# Redesigning an antibody against an ArsR-type protein

The target is an HTH arsR-type domain-containing protein from the Terrabacteria group.

Target sequence: MSKVTSVEFAKALADETRQKIMQACCCRGRAVNELVEEMGVSQPTVSHHLAILKEAGLVDVRHEGKQTFYTLNQSRMVACCGQLMVTFAPQEKATAAVSKVVA

Starting antibody Fv, numbered sequentially along each chain: VH: EVQLVQSGAEVKEPGSSVKVSCKASGGNFKLYSISWVRQAPGQGLEWMGVIFPLNGGANYAQKFQGRVTITADESTTTVYMELSSLRSDDTALYYCARRSLLALVPELRPKVKHPWGQGTLVTVSS VL: AIRMTQSPSSLSASVGDRVTITCRASQSIRDDLNWYQQKPGKAPKVLIYGASYLQSGVPSRFSGSGSGTDFTLTISRLQPEDFATYYCQQDFSDFWSFGGGTKVEIK

Co-folded model of the target and the binder:
């Protein structure tokens, strides 16, 4: 699984609408029209945020028939959060637990 | 040590369902994803789906969408794969495979283990 | 789905030979490419992860290279125990895909 720097991850998180889109994509594939309806913003706005998430590697994109589906990449999300913990809280019990899990 | 132990071989009739278990021992169950991969006799590896025990979310390959269900029981650290409407071309060795979600943390990469279960042979009689 | 095209499908080589196996992705997968070895009757075993990182316990004669769409597994001095089938696999996506495999036969 490729790296996303902590700066790239922070930039991807730095928008309220984009965070809502990430939450909506968490646990199943979502089509663009579904997200437009749920977010209450224009389709170009949703597509813009999805492009940012795709470039950051935070969503998986699949084409099924004529529709495109987006699912949050859960592996990369957990890895990015773990990287932040290792970087900024190295002495905390939660960070030590993260380091031990892979052993 | 992390180990994945799968349930035993099964012989099934066409049209029935099979549920294969995969018990994960060791490590933190919620910090791994568990994928199911099958291999028909003489064939390559075919990914079926993945579960993330942290939130119970599952992703399925389009080919199996509607026929496969992957679930997790945190209390027993066991993942299940159920395949319905079986046909003869579902005869295969079914593997569970674990991946650490923390494998992307550079300081942890050299220590990461990637265990696979021993495989469960499912034979669908013709 | 991300398609992985692996070549060759089989090859024959002698002990000591340098063996090269290639894998091409249908879109960029950055360096999220793993190589597996599978011997008859056994589960697949990870050799290389992240395109080029050697898994612990794997002999140094195995190496991986590439990024983006084109990847290579190299065995610098083939040994008798390297008779096996090799698979590439992308985990760029949580929706995995495998190459078709390369069966390596010892002459």
């Amino acid at each position: 699984m490729s790296k996303v720097t902590s700066v790239e991850f922070a930039k991807a998180l730095a928008d309220e609408t984009r965070q809502k889109i990430m939450q909506a994509c968490c646990c199943r594939g979502r089509a663009v029209n579904e997200l437009v309806e749920e977010m209450g913003v224009s389709q170009p706005t949703v597509s813009h945020h999805l492009a940012i998430l795709k470039e950051a590697g935070l969503v998986d994109v699949r084409h099924e028939g004529k529709q495109t589906f987006y699912t949050l990449n859960q592996s990369r999300m957990v890895a990015c959060c773990g990287q932040l913990m290792v970087t900024f809280a190295p002495q905390e019990k939660a960070t030590a637990a993260v380091s031990k899990v892979v052993a | 040590e992390v180990q994945l132990v799968q349930s035993g071989a099964e012989v099934k009739e066409p049209g029935s369902s099979v549920k294969v278990s995969c018990k994960a021992s060791g490590g933190n169950f919620k910090l791994y994803s568990i994928s199911w991969v099958r291999q028909a006799p003489g064939q390559g590896l075919e990914w079926m789906g993945v579960i993330f025990p942290l939130n119970g979310g599952a992703n399925y390959a389009q080919k199996f969408q509607g026929r496969v269900t992957i679930t997790a029981d945190e209390s027993t650290t066991t993942v299940y794969m159920e395949l319905s409407s079986l046909r003869s071309d579902d005869t295969a060795l079914y593997y569970c495979a674990r991946r650490s979600l923390l494998a992307l943390v550079p300081e942890l990469r050299p220590k990461v283990k990637h265990p696979w279960g021993q495989g469960t042979l499912v034979t669908v009689s013709s | 789905a991300i398609r992985m095209t692996q070549s060759p499908s089989s090859l024959s080589a002698s002990v000591g030979d340098r063996v090269t196996i290639t894998c091409r992705a249908s879109q960029s997968i950055r360096d999220d490419l793993n190589w597996y070895q599978q011997k008859p009757g056994k589960a697949p075993k990870v050799l290389i992860y992240g395109a080029s990182y050697l898994q612990s316990g794997v002999p140094s004669r195995f190496s991986g290279s590439g990024s983006g769409t084109d990847f290579t597994l190299t065995i610098s001095r083939l040994q008798p125990e390297d008779f096996a089938t090799y698979y590439c696999q992308q985990d760029f996506s949580d929706f995995w895909s495998f190459g078709g495999g390369t069966k390596v036969e010892i002459k």

All structures and effects on binding here are computed rather than measured, reflecting how a structure prediction model judges the interface.

## What does heavy Leu104Asp + light Asp32Tyr do?

Prediction: The pair is expected to hurt binding badly.

Heavy Leu104 and light Asp32 originally lie against target Met1 and Ser2, and the aspartate also forms a salt bridge with target Arg76. The variant cannot be placed reliably, so neither substitution can be singled out. The starting design remains the reference.

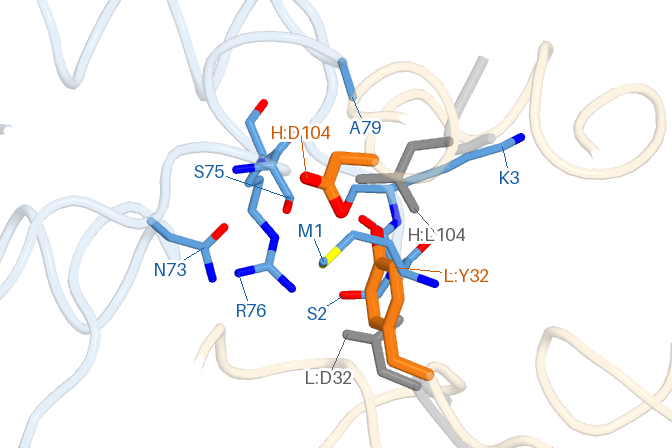
Heavy Leu104Asp + light Asp32Tyr overlaid on the earlier pose, with old side chains gray, new ones orange and target residues, including Met1, Ser2 and Arg76, blue. Here and below, any dashes link polar atoms that lie close in one sampled model; the text goes by what most predictions agree on, which may be fewer bonds.

## What about heavy Leu54Lys + Ser100Gln + Leu101Phe + Leu102Arg?

Prediction: Binding is predicted to weaken sharply.

In the reference, heavy Leu102 nestles among target Val78, Val98 and Val102. Arginine plausibly suits this greasy patch poorly, though no dependable pose emerges to check that.

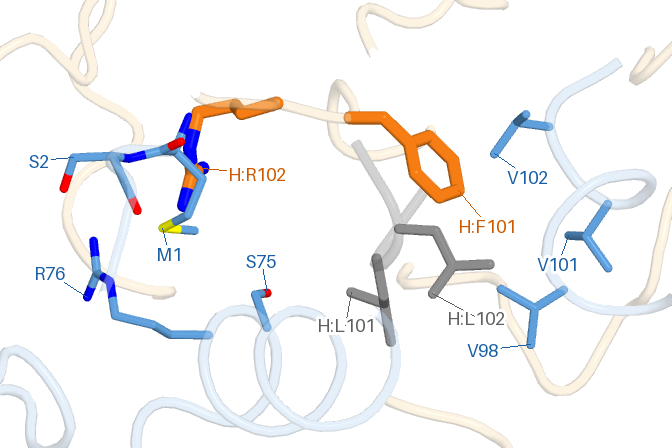
Heavy Leu102Arg + Leu101Phe overlaid on the earlier pose near target Ser75, Val98 and Val102.

## How does heavy Leu31Phe + light Asp32Tyr fare?

Prediction: This design is expected to help, and it becomes the reference.

Heavy Phe31 keeps leucine's contact with target Val101. Light Tyr32 gives up the salt bridge, instead lying against target Lys3 and Arg76 and hydrogen bonding to the Val4 backbone. Nearby, light Arg30 gains a salt bridge to target Glu8. An aromatic ring may suit the long aliphatic stems of lysine and arginine, but the two substitutions share the credit.

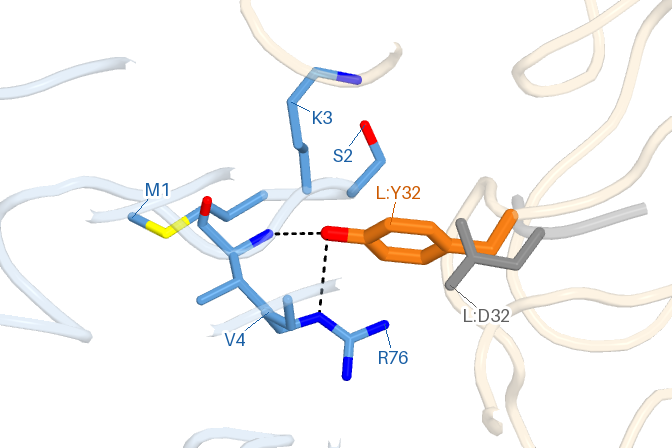
Light Asp32Tyr beside target Lys3, Val4 and Arg76.

## What follows from heavy Tyr32Trp + Asn59Gln + Leu102His + light Phe92Glu?

Prediction: A large loss of binding is expected.

Heavy Leu102 normally contacts target valines, while light Phe92 rests on target Gly57 and Arg76. Making both polar may sacrifice that packing, but the new arrangement is uncertain.

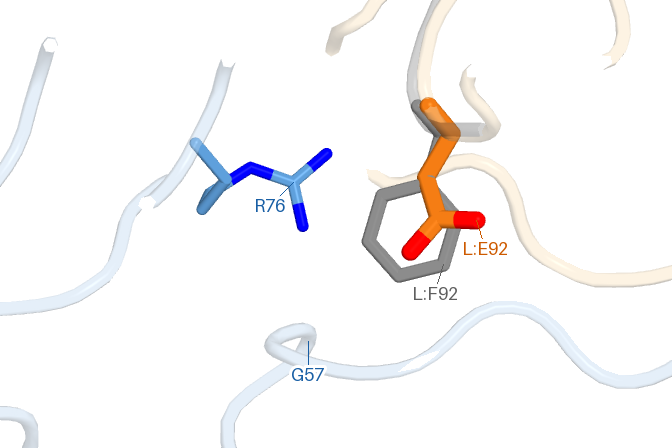
Light Phe92Glu with target Gly57 and Arg76.

## What does light Arg30Tyr + Tyr32Asp change?

Prediction: The pair is predicted to weaken binding.

Light Asp32 recovers its salt bridge to target Arg76 but loses the bond to the Val4 backbone. Light Tyr30 leans on target Lys3, without arginine's salt bridge to Glu8 or its hydrogen bonds to the Lys3 and Glu55 backbones. The restored charge pair apparently cannot repay these losses.

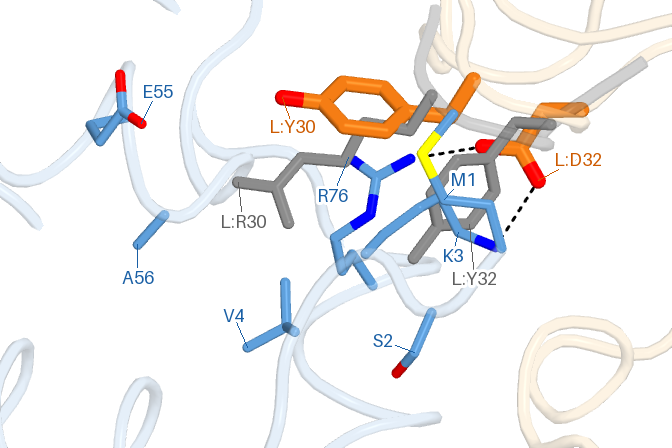
Light Arg30Tyr + Tyr32Asp around target Lys3, Val4, Glu55 and Arg76.

## What about heavy Leu101Phe + light Tyr32His + Ser93Ile + Asp94Leu?

Prediction: These substitutions are expected to hurt severely.

In the reference, light Ser93 hydrogen bonds to target Asp60, and light Asp94 to target Gln74 and Ser75. Hydrocarbon side chains cannot make such bonds, which may explain why no convincing complex forms in the model.

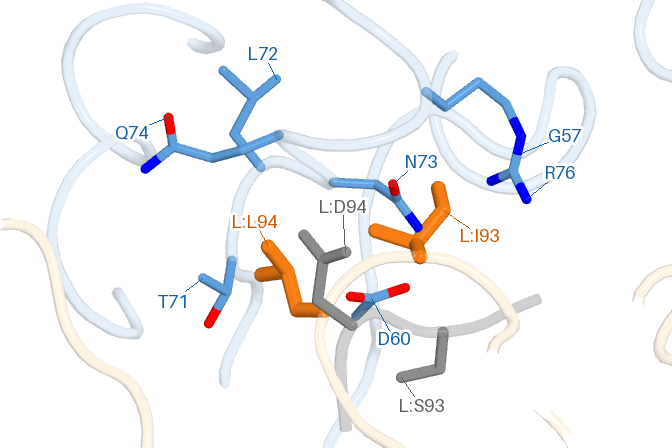
Light Asp94Leu + Ser93Ile overlaid on the earlier pose near target Asp60, Asn73 and Gln74.

## How does heavy Tyr32Phe + Phe52Tyr + Leu108Gln + light Asp31Leu fare?

Prediction: Much weaker binding is predicted.

Leucine cannot reproduce light Asp31's hydrogen bond to target Ser2 or its salt bridge to Lys3. Heavy Tyr32, which bonds to the target Val101 backbone, loses its hydroxyl. Either could matter, but the variant's placement is unresolved.

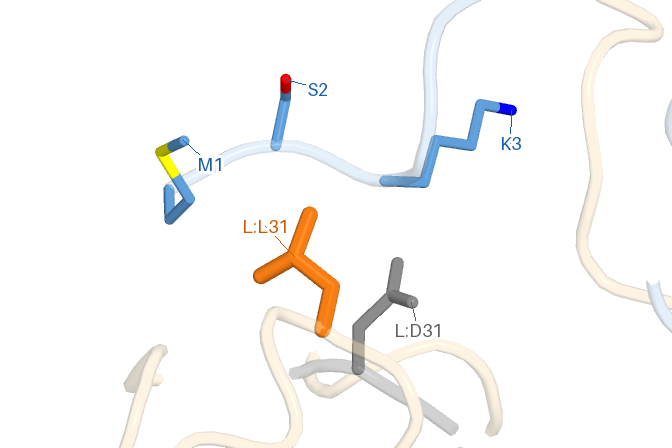
Light Asp31Leu beside target Met1, Ser2 and Lys3.

## What comes of heavy Ala58Ser + Leu102Phe + Val112Ile + light Asp31Glu?

Prediction: The combination is expected to hurt.

Light Glu31 keeps the negative charge yet loses the bonds to target Ser2 and Lys3, suggesting that length matters too. Heavy Phe102 reaches target Val101, while heavy Tyr32 loses its hold there. Heavy Ser58 and Ile112 remain peripheral.

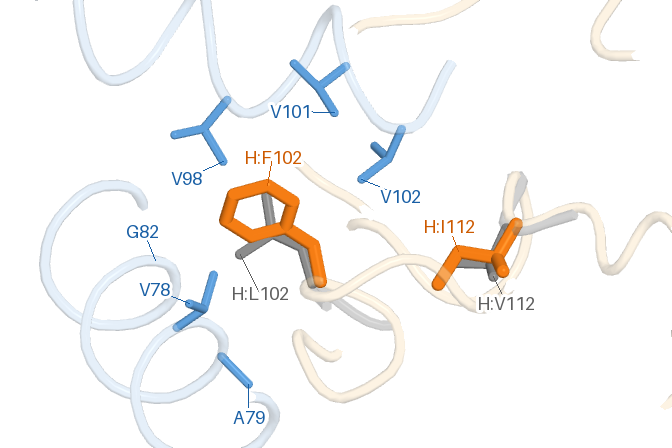
Heavy Leu102Phe + Val112Ile near target Val78, Val98, Val101 and Val102.

## What about heavy Asn28Thr + Gly57Ser + Arg99Lys + light Asp91Thr?

Prediction: The set is predicted to strengthen binding and is carried forward as the reference.

Where glycine makes no lasting contact, heavy Ser57 touches target Cys27 and hydrogen bonds to Gln74. The other new residues hardly engage the target, and heavy Tyr32 lets go of target Val101. The added hydroxyl is a plausible contributor, although it is not tested alone.

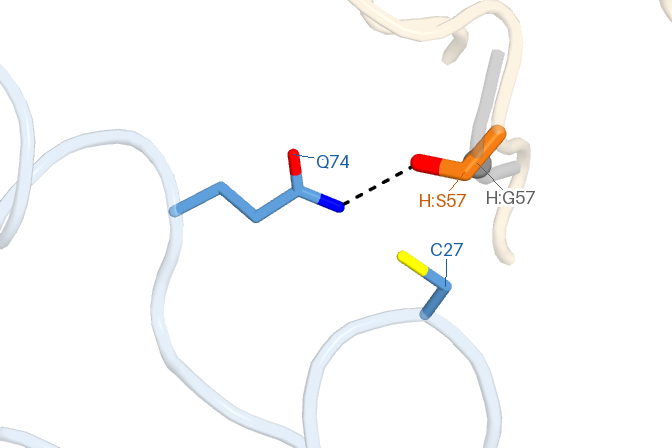
Heavy Gly57Ser with target Cys27 and Gln74.

## What does heavy Asn59Asp + Leu102Met do?

Prediction: It is expected to hurt binding substantially.

Heavy Asp59 gains a salt bridge to target Arg62, but light Asp31 loses its own to target Lys3. Heavy Met102 gives up leucine's packing against target Val98 and only grazes Val102. The new charge pair seems insufficient to offset these losses.

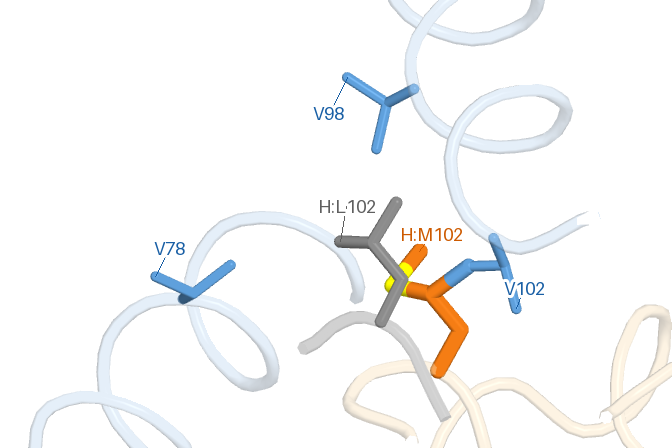
Heavy Leu102Met near target Val78, Val98 and Val102.

## How does heavy Thr28Ser + Leu101Phe + Leu102Phe + Leu104Met fare?

Prediction: Binding is predicted to weaken.

Heavy Phe101 retains target Ser75 and Val78, and heavy Phe102 spreads across more of the valine patch. Heavy Met104 loses leucine's contact with target Ala79. These contacts do not clearly explain the decline.

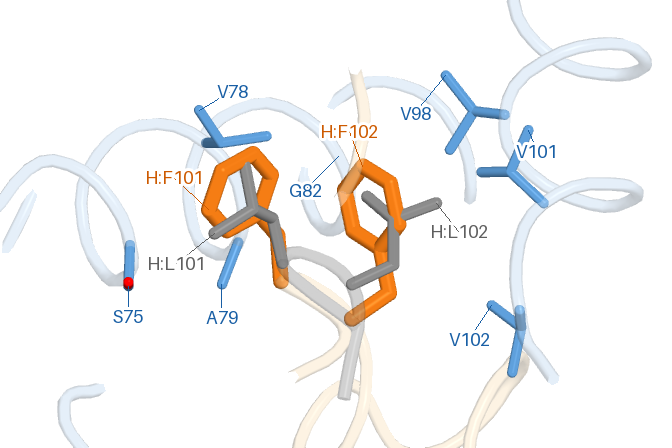
Heavy Leu102Phe + Leu101Phe with target Ser75, Val78, Val98 and Val102.

## What follows from heavy Phe31Leu + Phe52Tyr + Asn55Glu + Lys111Leu?

Prediction: This design is expected to hurt greatly.

In the reference, target Gln74 rests against heavy Phe52 and hydrogen bonds to heavy Asn55. Enlarging both partners and charging one might disrupt that fit, though there is no trustworthy pose to inspect.

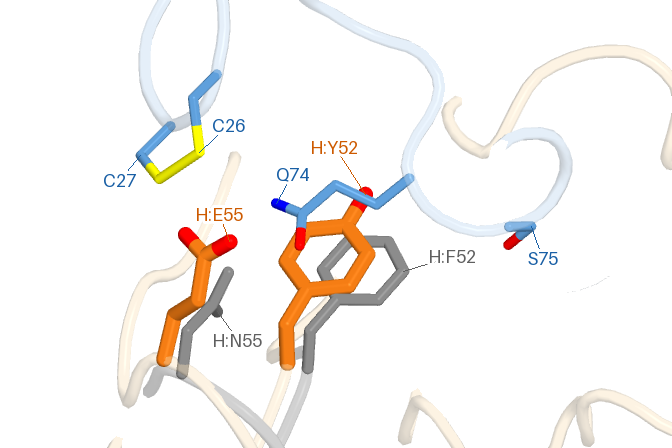
Heavy Asn55Glu + Phe52Tyr overlaid on the earlier pose near target Cys27 and Gln74.

## What about heavy Leu104Asp + Lys111Arg + Val112Leu + light Tyr32Glu?

Prediction: Binding is predicted to fall steeply.

Light Glu32 pairs with target Arg76 but abandons tyrosine's contacts with Lys3 and Val4. Light Arg30 also loses target Val4, and light Asp31 its bridge to Lys3. Heavy Asp104 merely brushes target Ala79. A loosened grip on the target's N-terminus is a likely cause.

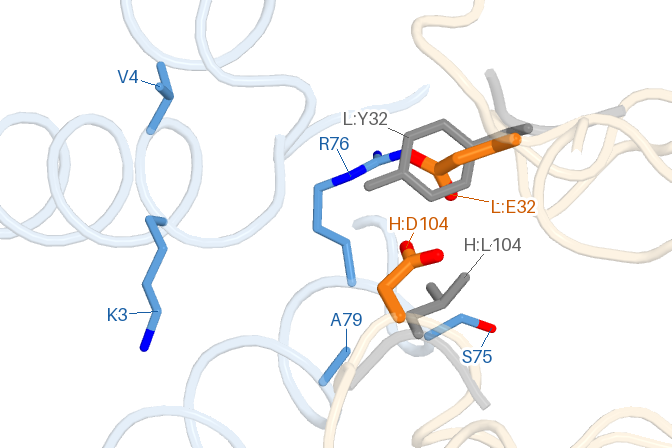
Heavy Leu104Asp + light Tyr32Glu around target Lys3, Val4, Arg76 and Ala79.

## What comes of heavy Tyr32Thr + Leu102His + Val105Pro + light Tyr32Phe?

Prediction: These changes are expected to hurt.

Light Phe32 stays against target Arg76 but loses Lys3 and the Val4 hydrogen bond, suggesting a role for tyrosine's hydroxyl. Hydrophobic contact also suffers: heavy His102 disengages, and heavy Leu101 leaves target Val78.

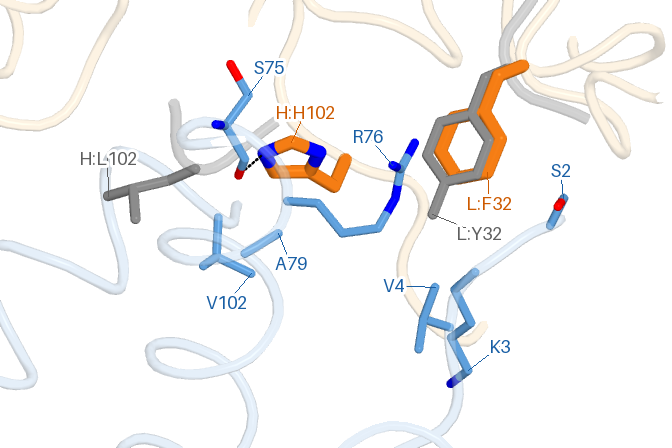
Light Tyr32Phe + heavy Leu102His with target Lys3, Val4, Arg76 and Val102.

## How does heavy Leu102Tyr + Val105Ile + Arg109Phe + light Tyr32Asn fare?

Prediction: The design is predicted to bind far more weakly.

Light Asn32 lacks the ring that lies against target Lys3 and Arg76, and heavy Tyr102 may be too bulky or polar for leucine's place by target Val98. Without a reliable pose, both explanations are tentative.

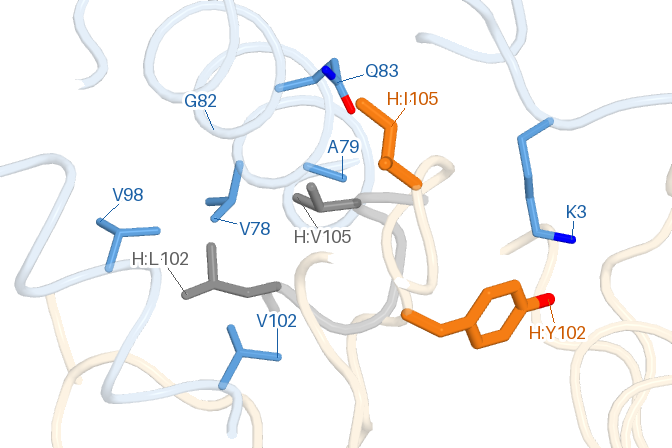
Heavy Leu102Tyr + Val105Ile overlaid on the earlier pose near target Val78, Ala79 and Val98.

## What does heavy Pro53Leu + Arg98Pro + Leu104Asp + His114Tyr do?

Prediction: The combination is expected to help and becomes the reference.

Heavy Asp104 trades leucine's contact with target Ala79 for a salt bridge to Lys3. Heavy Glu107 now meets target Val86, and heavy Leu108 meets target Gly82 and Val86. The other substitutions make no sustained target contact but may reshape the loops. That could explain why heavy Asp104 reaches the lysine here, despite appearing earlier in two much poorer designs.

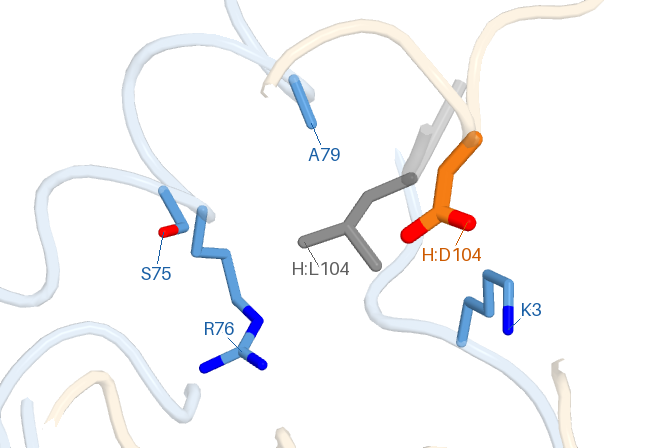
Heavy Leu104Asp near target Lys3, Arg76 and Ala79.

## The final design

This last reference is the best overall, with much stronger predicted binding than the start. It carries heavy Asn28Thr + Leu31Phe + Pro53Leu + Gly57Ser + Arg98Pro + Arg99Lys + Leu104Asp + His114Tyr and light Asp32Tyr + Asp91Thr.

Final sequence: VH: EVQLVQSGAEVKEPGSSVKVSCKASGGTFKFYSISWVRQAPGQGLEWMGVIFLLNGSANYAQKFQGRVTITADESTTTVYMELSSLRSDDTALYYCAPKSLLADVPELRPKVKYPWGQGTLVTVSS VL: AIRMTQSPSSLSASVGDRVTITCRASQSIRDYLNWYQQKPGKAPKVLIYGASYLQSGVPSRFSGSGSGTDFTLTISRLQPEDFATYYCQQTFSDFWSFGGGTKVEIK

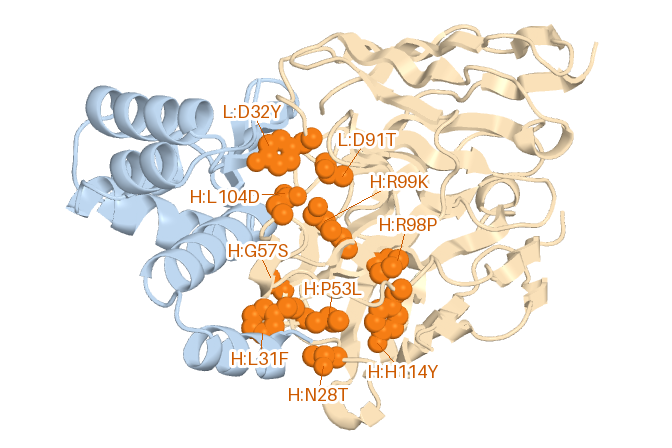
The final complex, with the target pale blue, the binder pale orange and side chains that differ from the start as orange spheres.

## What this target wants from a binder

Every design changes several residues, so these preferences are inferred.

Around the target's N-terminus, the predictions favor complementary charges beside a tyrosine. Light Arg30 pairs with target Glu8, while light Asp31 and, in the right loop context, heavy Asp104 pair with target Lys3. Light Tyr32 offers a ring to target Lys3 and Arg76 and a hydrogen bond to Val4.

Around target Asp60 and Asn73 to Arg76, they favor short polar side chains (light Ser93 and Asp94, heavy Asn55 and Ser57) flanked by aromatics (light Phe92 and Phe95, heavy Phe52).

On the target's valine-rich helices, they favor aliphatic heavy Leu101, Leu102, Val105 and Leu108. Every design replacing heavy Leu102 fares worse, even when phenylalanine adds contact.

The predictions therefore discourage extra bulk or polarity at heavy 102, greasy replacements for the polar anchors, and trading light Tyr32 for a salt bridge to target Arg76.